Engineer: The surface this minibinder covers is a helical patch on an HPt domain-containing protein from Alteromonadales, with leucines and phenylalanines flanked by serines and acidic side chains.

The target sequence is: MINYSTIEQLKSDVGNELAVELLKTFINESKKTIDILINTQNLSEIEISAHSLKSSAYSFGASGLGDTCNSIESIVKIEHSADELNSLLKIADEQSAETFKQLESIIQNI

The 65-residue starting binder is: SPRDALKIYLETILKYIEEKGGFSKEGVLSFVESQFEIFDGGLGVYEDPELNSLVEKIVEALDNQ

The predicted pose of the binder on its target:
């Protein structure tokens, strides 16, 4: 899920060229963060990475990914099953790949 | 970390303003403020001297373009 009005506001605020560079930066940094998120066994690192990715995702219109990261951040703060957390981590991984593909297409048409 | 991500976005903004010019001061600063709001989450980003220094540099770059 992409919030296109967020991307239009970004373009309106900073201009098309800087909007493209910020979106590219988001994709590159988020690929690094998603790799940490899905490969760590440390709950504190999951929480920090999920929070970081949530904030970045909302900033750049990746609202579906942001919501999933919010769920991960919330669940690691409370008692949870490993299956529940691993399910959300798998969803975030798959969602991020689709999100990056959609954003790359959006960038190409700016 | 959220703080480190915000720093990277501010650095990208500063680099492009310094290299190109022609940016809306109001638009860029509105975007920067929204990022602080989104990234804050109780993490003290408004009190971070390095992030605040980056914002000051962004303001100066916008004023001098």

How do they fit together?

Analyst: All structures and outcomes here are computed, not measured, with each effect judged by comparing predicted interfaces. From the binder's first helix, Tyr9, Thr12, Ile13 and Tyr16 line the target around Leu18 and Leu22. From its second helix, Val28 and Phe31 meet target Val14, while Gln35, Ile38 and Phe39 cover target Ser55, Ser56 and Ser59. This design is our first baseline, meaning the best so far.

Engineer: The first trial makes two swaps in the binder, Ala5Ser and Val28Ala. What happens?

Analyst: The pair ranks worse and is dropped. In the first helix, Ser5 adds a hydrogen bond to target Ser52. Ala28 keeps the backbone hydrogen bond to target Asp13 but no longer reaches Val14, and binder Tyr9 loses contact with target Ser56. The new bond may not repay the lost packing, though neither swap is isolated.

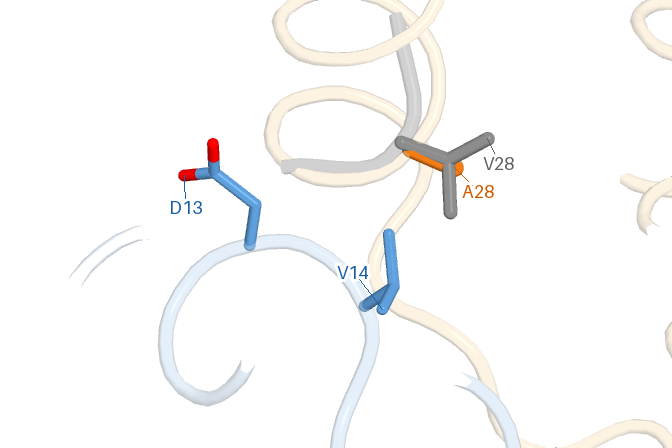
Val28Ala beside target Asp13 and Val14, with the old side chain gray, the new one orange and target residues blue. In every panel, a dashed line is a polar contact in that particular model; some don't hold up in repeat predictions, and the text doesn't count them.

Engineer: What about Ile8Tyr with Gly27Tyr?

Analyst: Predicted binding is far weaker, so the baseline stays. Binder Ile8 rests against target Glu29, and Gly27, in the second helix, grazes target Asp13. With both tyrosines, the binder cannot be placed reliably. The large rings might crowd the interface, but there are no dependable contacts to check.

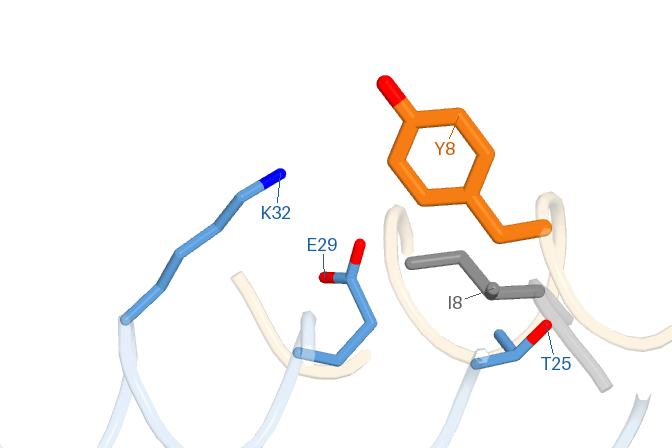
Ile8Tyr with target Thr25, Glu29 and Lys32.

Engineer: And Pro2His with Phe31Asn?

Analyst: This ranks far worse and is set aside. Binder Phe31 lies against target Leu10, Val14, Leu22 and Phe60, whereas the small, polar asparagine reaches only Val14. At the start of the first helix, His2 keeps proline's contact with target Ser52 but loses His51. Uncovering the hydrophobic cluster is a plausible cost, although both swaps may contribute.

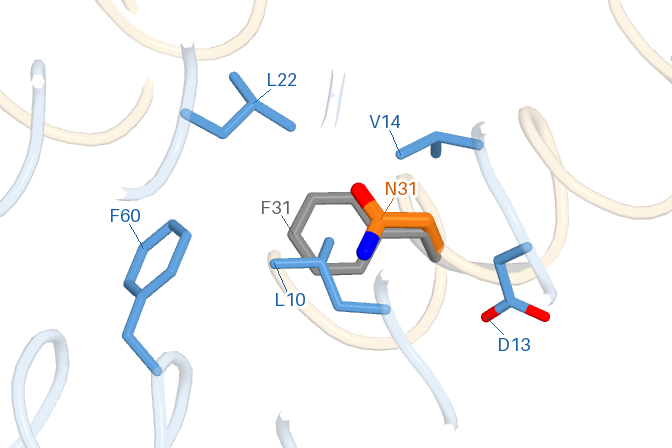
Phe31Asn among target Leu10, Asp13, Val14, Leu22 and Phe60.

Engineer: How does Ala5His fare alone?

Analyst: It is predicted to improve binding and joins the baseline. Alanine only brushes target Ser52 and Ser56. Histidine rests against target Thr33 and Ser52 and hydrogen-bonds to Thr33. Its polar ring seems to bridge a gap between hydroxyl-bearing residues, outweighing the loss of binder Ser1's backbone bond to target Ser52.

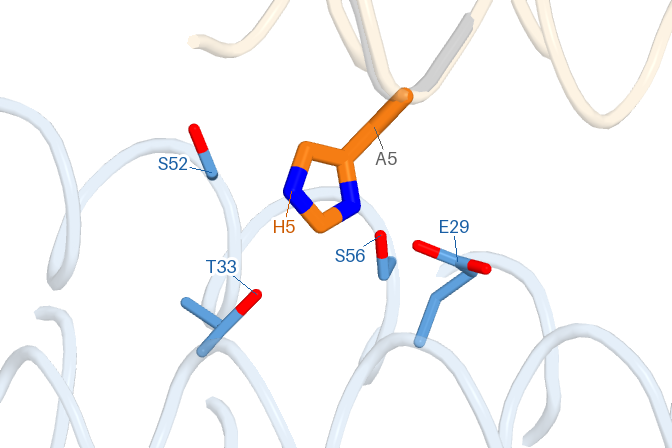
Ala5His with target Glu29, Thr33, Ser52 and Ser56.

Engineer: What does Gly27Lys do on that background?

Analyst: Predicted binding hardly changes, and glycine stays. Lysine lies against target Asp13 without forming a salt bridge, while neighboring binder Val28 loses its backbone bond to that aspartate and its contact with target Val14. The gain and losses may cancel.

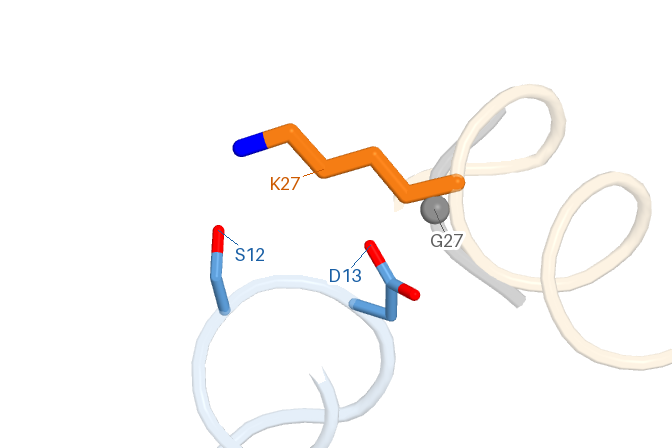
Gly27Lys near target Ser12 and Asp13.

Engineer: Suppose the swaps are Lys20His and Ile38Leu.

Analyst: They rank about the same, and neither is kept. In the first helix, His20 gives up lysine's salt bridge to target Glu17. Leu38 retains the backbone bond to target Ser55 and the contact with Ser59, but shifts its other packing from Ser55 to Tyr58. The salt bridge appears dispensable, at least in this pairing.

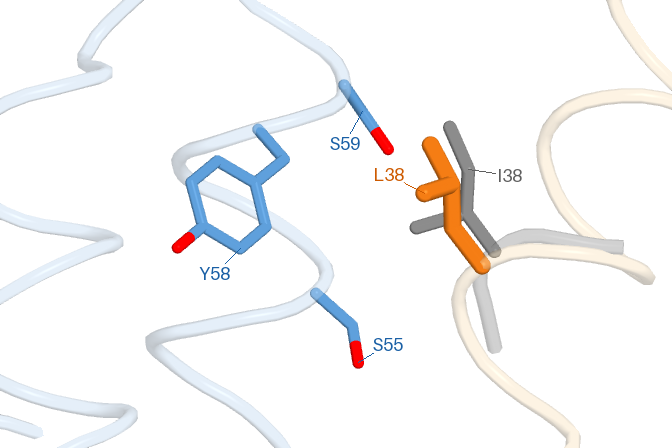
Ile38Leu beside target Ser55, Tyr58 and Ser59.

Engineer: What comes of Tyr9Pro with Ile13Arg?

Analyst: By the model, that variant is far less likely to bind, so it is discarded. Binder Tyr9 spans target Leu22, Thr25, Phe26, Ser56 and Phe60, and binder Ile13 meets target Leu18 and Leu22. The variant has no trustworthy placement. Proline could disrupt the helix, and arginine would bring charge to a greasy surface.

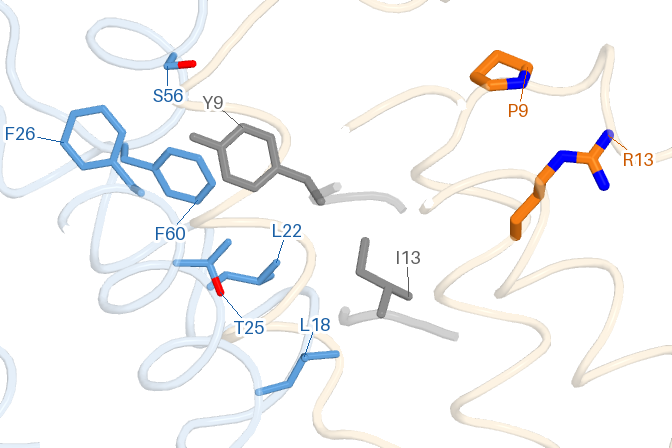
Tyr9Pro and Ile13Arg laid onto the baseline's pose, with target Leu18, Leu22, Thr25, Phe26, Ser56 and Phe60.

Engineer: And His5Arg with Ile13Thr?

Analyst: Together they are predicted to impair binding greatly, and the baseline holds. Arg5 hydrogen-bonds widely, to target Ser30, Thr33, Ser52, Ser56 and the Glu29 backbone, while Thr13 only skims the target leucines. Binder Ile38 also loses its backbone bond to target Ser55. Confining a charge or putting a hydroxyl beside leucines may be costly, but the contacts don't settle it.

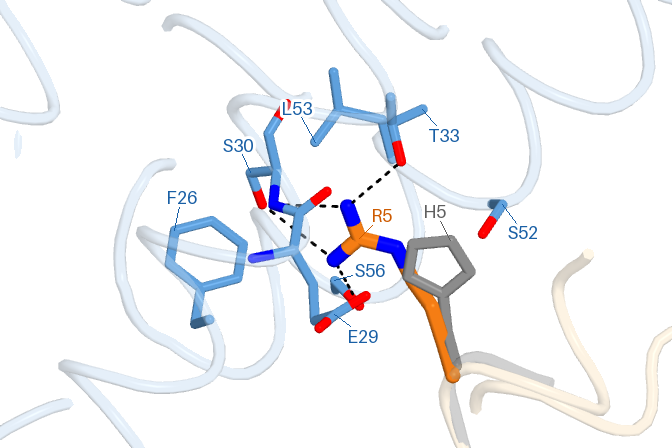
His5Arg among target Glu29, Ser30, Thr33, Ser52 and Ser56.

Engineer: How about Pro2Ala with Thr12Val?

Analyst: Predicted binding is stronger, and both swaps carry forward. Ala2 keeps target Ser52 and lets go of His51. Val12 keeps target Leu22 and lets go of Glu21. Valine replaces threonine's hydroxyl with a methyl, which may suit the leucine better, and binder His5 gains a hydrogen bond to target Ser52. The credit belongs to the pair.

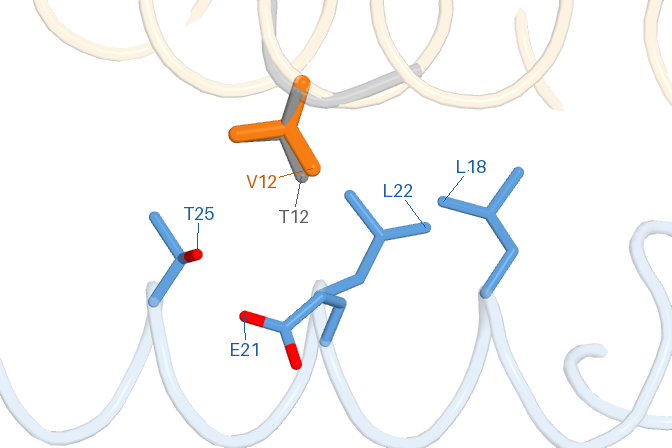
Thr12Val with target Leu18, Glu21, Leu22 and Thr25.

Engineer: What is the effect of Tyr16Phe?

Analyst: It ranks level with the baseline, which keeps tyrosine. Removing the hydroxyl removes a hydrogen bond to target Glu21, but the ring still covers Glu17, Leu18 and Glu21. That suggests the bond adds little.

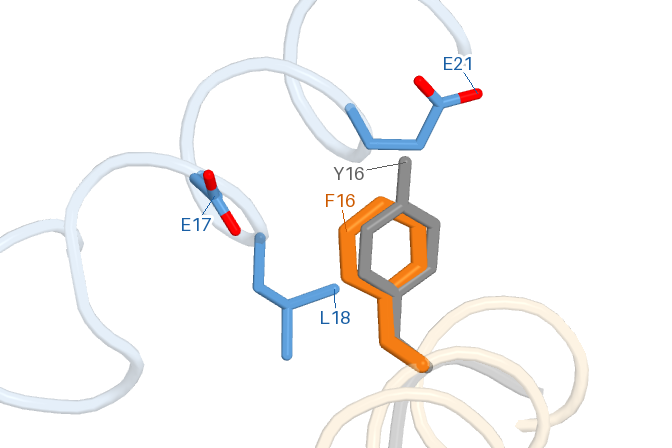
Tyr16Phe beside target Glu17, Leu18 and Glu21.

Engineer: Where does a trial of His5Asn and Val12Thr land?

Analyst: It is predicted to bind worse, so His5 and Val12 remain. Asn5 hydrogen-bonds to target Ser52 and Ser56 but lacks histidine's contacts with Thr33 and Glu29. Thr12 still meets target Leu22, now with a more polar side chain. Either the shorter reach or the restored hydroxyl could be responsible.

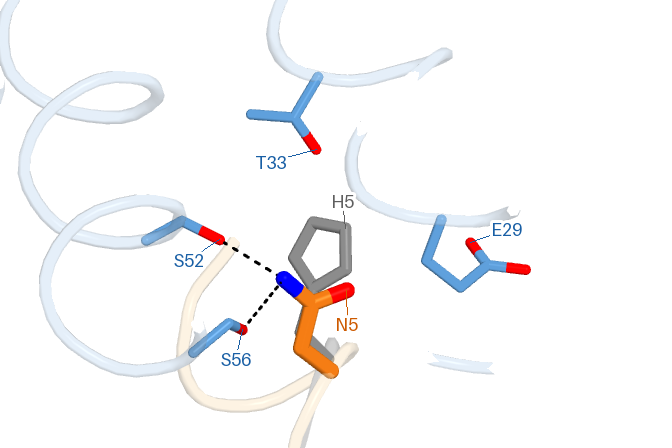
His5Asn with target Glu29, Thr33, Ser52 and Ser56.

Engineer: What about two methionines, Tyr9Met and Ile13Met?

Analyst: They rank worse and are not adopted. Met9 keeps tyrosine's target contacts except Ser56, and Met13 still meets target Leu18 and Leu22. Such similar contacts explain little, though flexible methionines may cost more to hold in place.

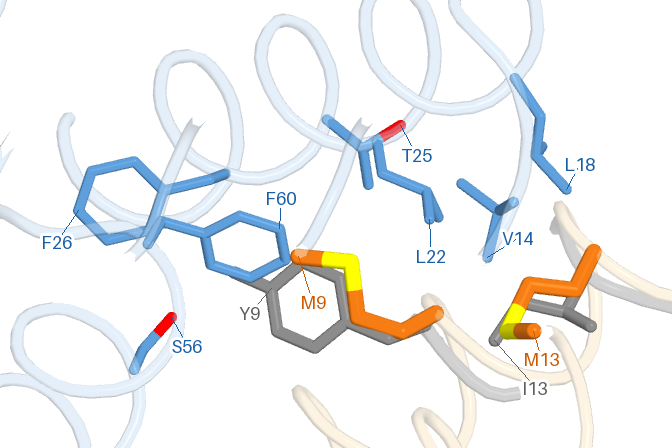
Tyr9Met and Ile13Met with target Leu18, Leu22, Thr25, Phe26, Ser56 and Phe60.

Engineer: And Lys20Arg with Val28Phe?

Analyst: Predicted binding is much weaker, leaving the baseline unchanged. Arg20 preserves the salt bridge to target Glu17, but Phe28 loses the backbone bond to target Asp13 and scarcely reaches that residue. The bulky ring may sit poorly there, although arginine's part cannot be separated out.

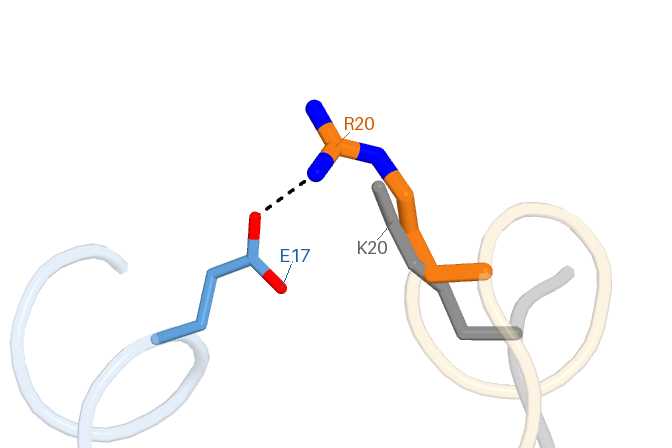
Lys20Arg beside target Glu17.

Engineer: How do Ala2His and Phe39Gln compare?

Analyst: The model makes this variant less likely to bind, and it is dropped. His2 adds a contact with target Ser55. Gln39, however, has no lasting contact, whereas phenylalanine covers target Ser55 and Ser56 and makes a backbone bond to His51. The cost might lie in that loss or in the bulkier residue at position 2.

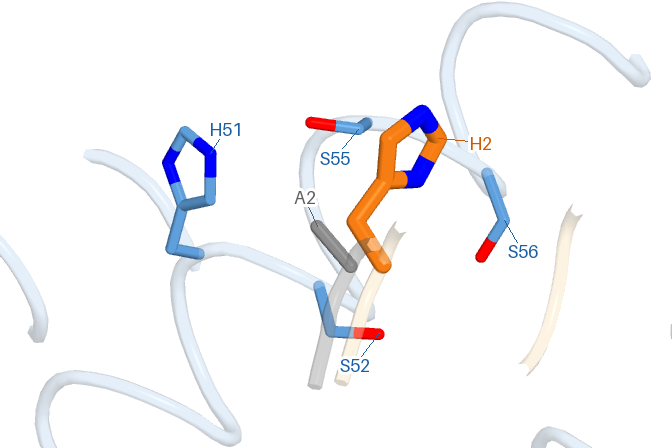
Ala2His near target His51, Ser52, Ser55 and Ser56.

Engineer: What happens with Ile13Ala by itself?

Analyst: The ranking barely moves, and isoleucine stays. Alanine loses target Leu22 and only grazes Leu18, while binder Tyr9 regains a hydrogen bond to target Ser56. Isoleucine's packing thus seems optional. The earlier setbacks involving position 13 may reflect the accompanying swaps or the particular side chains introduced.

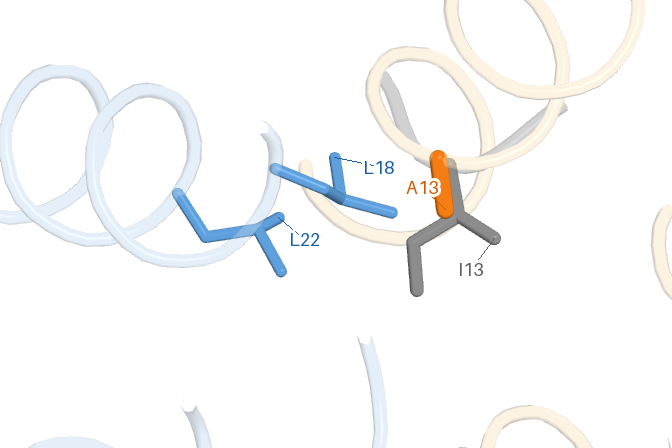
Ile13Ala with target Leu18 and Leu22.

Engineer: And Tyr16Arg?

Analyst: It is predicted to bind about equally well and is not kept. Arginine forms salt bridges with target Glu17 and Glu21 and still touches Leu18. The charges match, but water competes for surface charges, which may be why it offers no advantage over a ring.

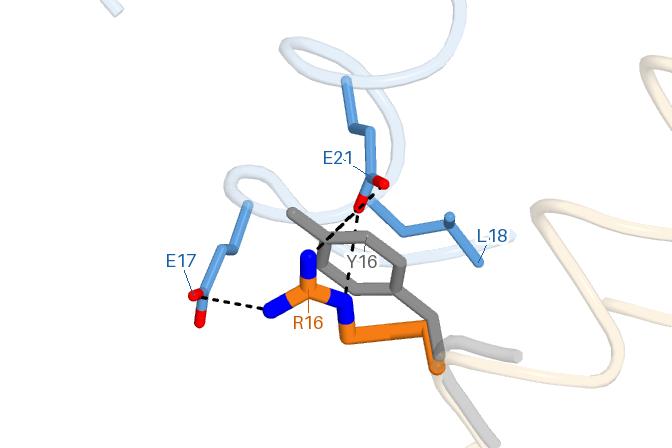
Tyr16Arg beside target Glu17, Leu18 and Glu21.

Engineer: What do Tyr9Asn and Phe39Thr do together?

Analyst: Predicted binding is about the same, so both rings stay. Asn9 retains only target Leu22 and Phe60, and Thr39 makes just glancing contact with target His51 and Ser55. New hydrogen bonds may compensate: binder Ser1 and Ala2 gain backbone bonds to target Ser52, and binder His5 bonds to target Ser56.

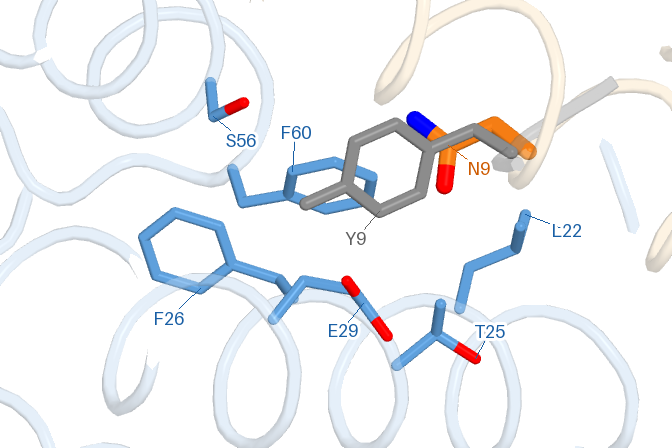
Tyr9Asn among target Leu22, Thr25, Phe26, Glu29, Ser56 and Phe60.

Engineer: How about Phe23Val with Val45Leu, both in binder loops?

Analyst: That pair ranks better and becomes the baseline. Phe23 rests on target Leu18, whereas valine only brushes Val14 and Leu18. Position 45 has no persistent target contact before or after. Elsewhere, binder His5 gains packing against target Thr33, and binder Val12 against target Thr25. A small reseating is possible, but the swapped residues' own contacts don't explain the gain.

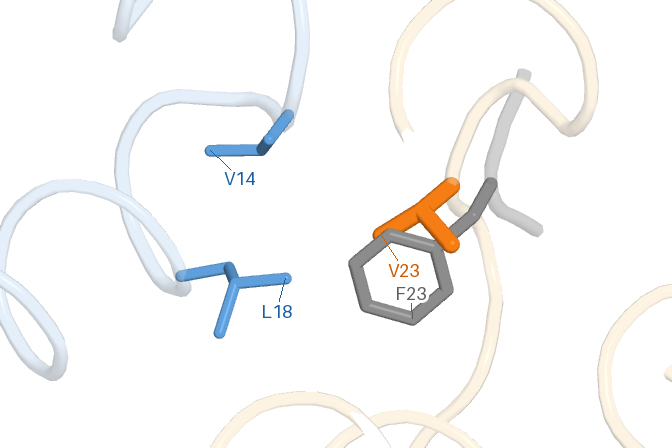
Phe23Val near target Val14 and Leu18.

Engineer: Which design is best overall?

Analyst: The one carrying Pro2Ala, Ala5His, Thr12Val, Phe23Val and Val45Leu. It ranks far better than the start, and its interface is predicted with confidence.

Its sequence is: SARDHLKIYLEVILKYIEEKGGVSKEGVLSFVESQFEIFDGGLGLYEDPELNSLVEKIVEALDNQ

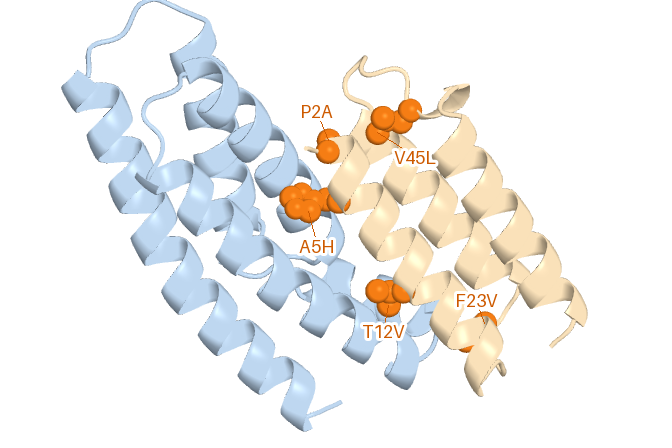
The whole final complex, with the target pale blue, the binder pale orange and side chains that differ from the start as orange spheres.

Engineer: So what does this target want from a binder?

Analyst: The predictions favor a hydrophobic center with well-placed polar contacts beside it. Binder Phe31 covers target Leu10, Val14, Leu22 and Phe60, while binder Tyr9 and Val12 extend that cover toward target Thr25. Histidine at position 5, reaching target Thr33 and Ser52, is the only gain traced to a single swap. Ala2 with Val12, and Val23 with Leu45, are favored as pairs. Valine looks the safest size at 28, beside target Asp13 and Val14, and binder Gln35, Ile38 and Phe39 cover the target's serine-rich stretch.

Other binder positions have latitude. Position 16 accepts phenylalanine or arginine, and 13 accepts alanine. In particular pairings, the Lys20 salt bridge or even the rings at 9 and 39 can go with little predicted change.

The predictions argue against a small polar residue at 31, proline within the first helix, tyrosines at 8 and 27 together, methionines at 9 and 13 together, histidine at 2, and arginine or asparagine at 5, though each warning rests on paired swaps. Extra hydrogen bonds or salt bridges are not enough to ensure stronger predicted binding.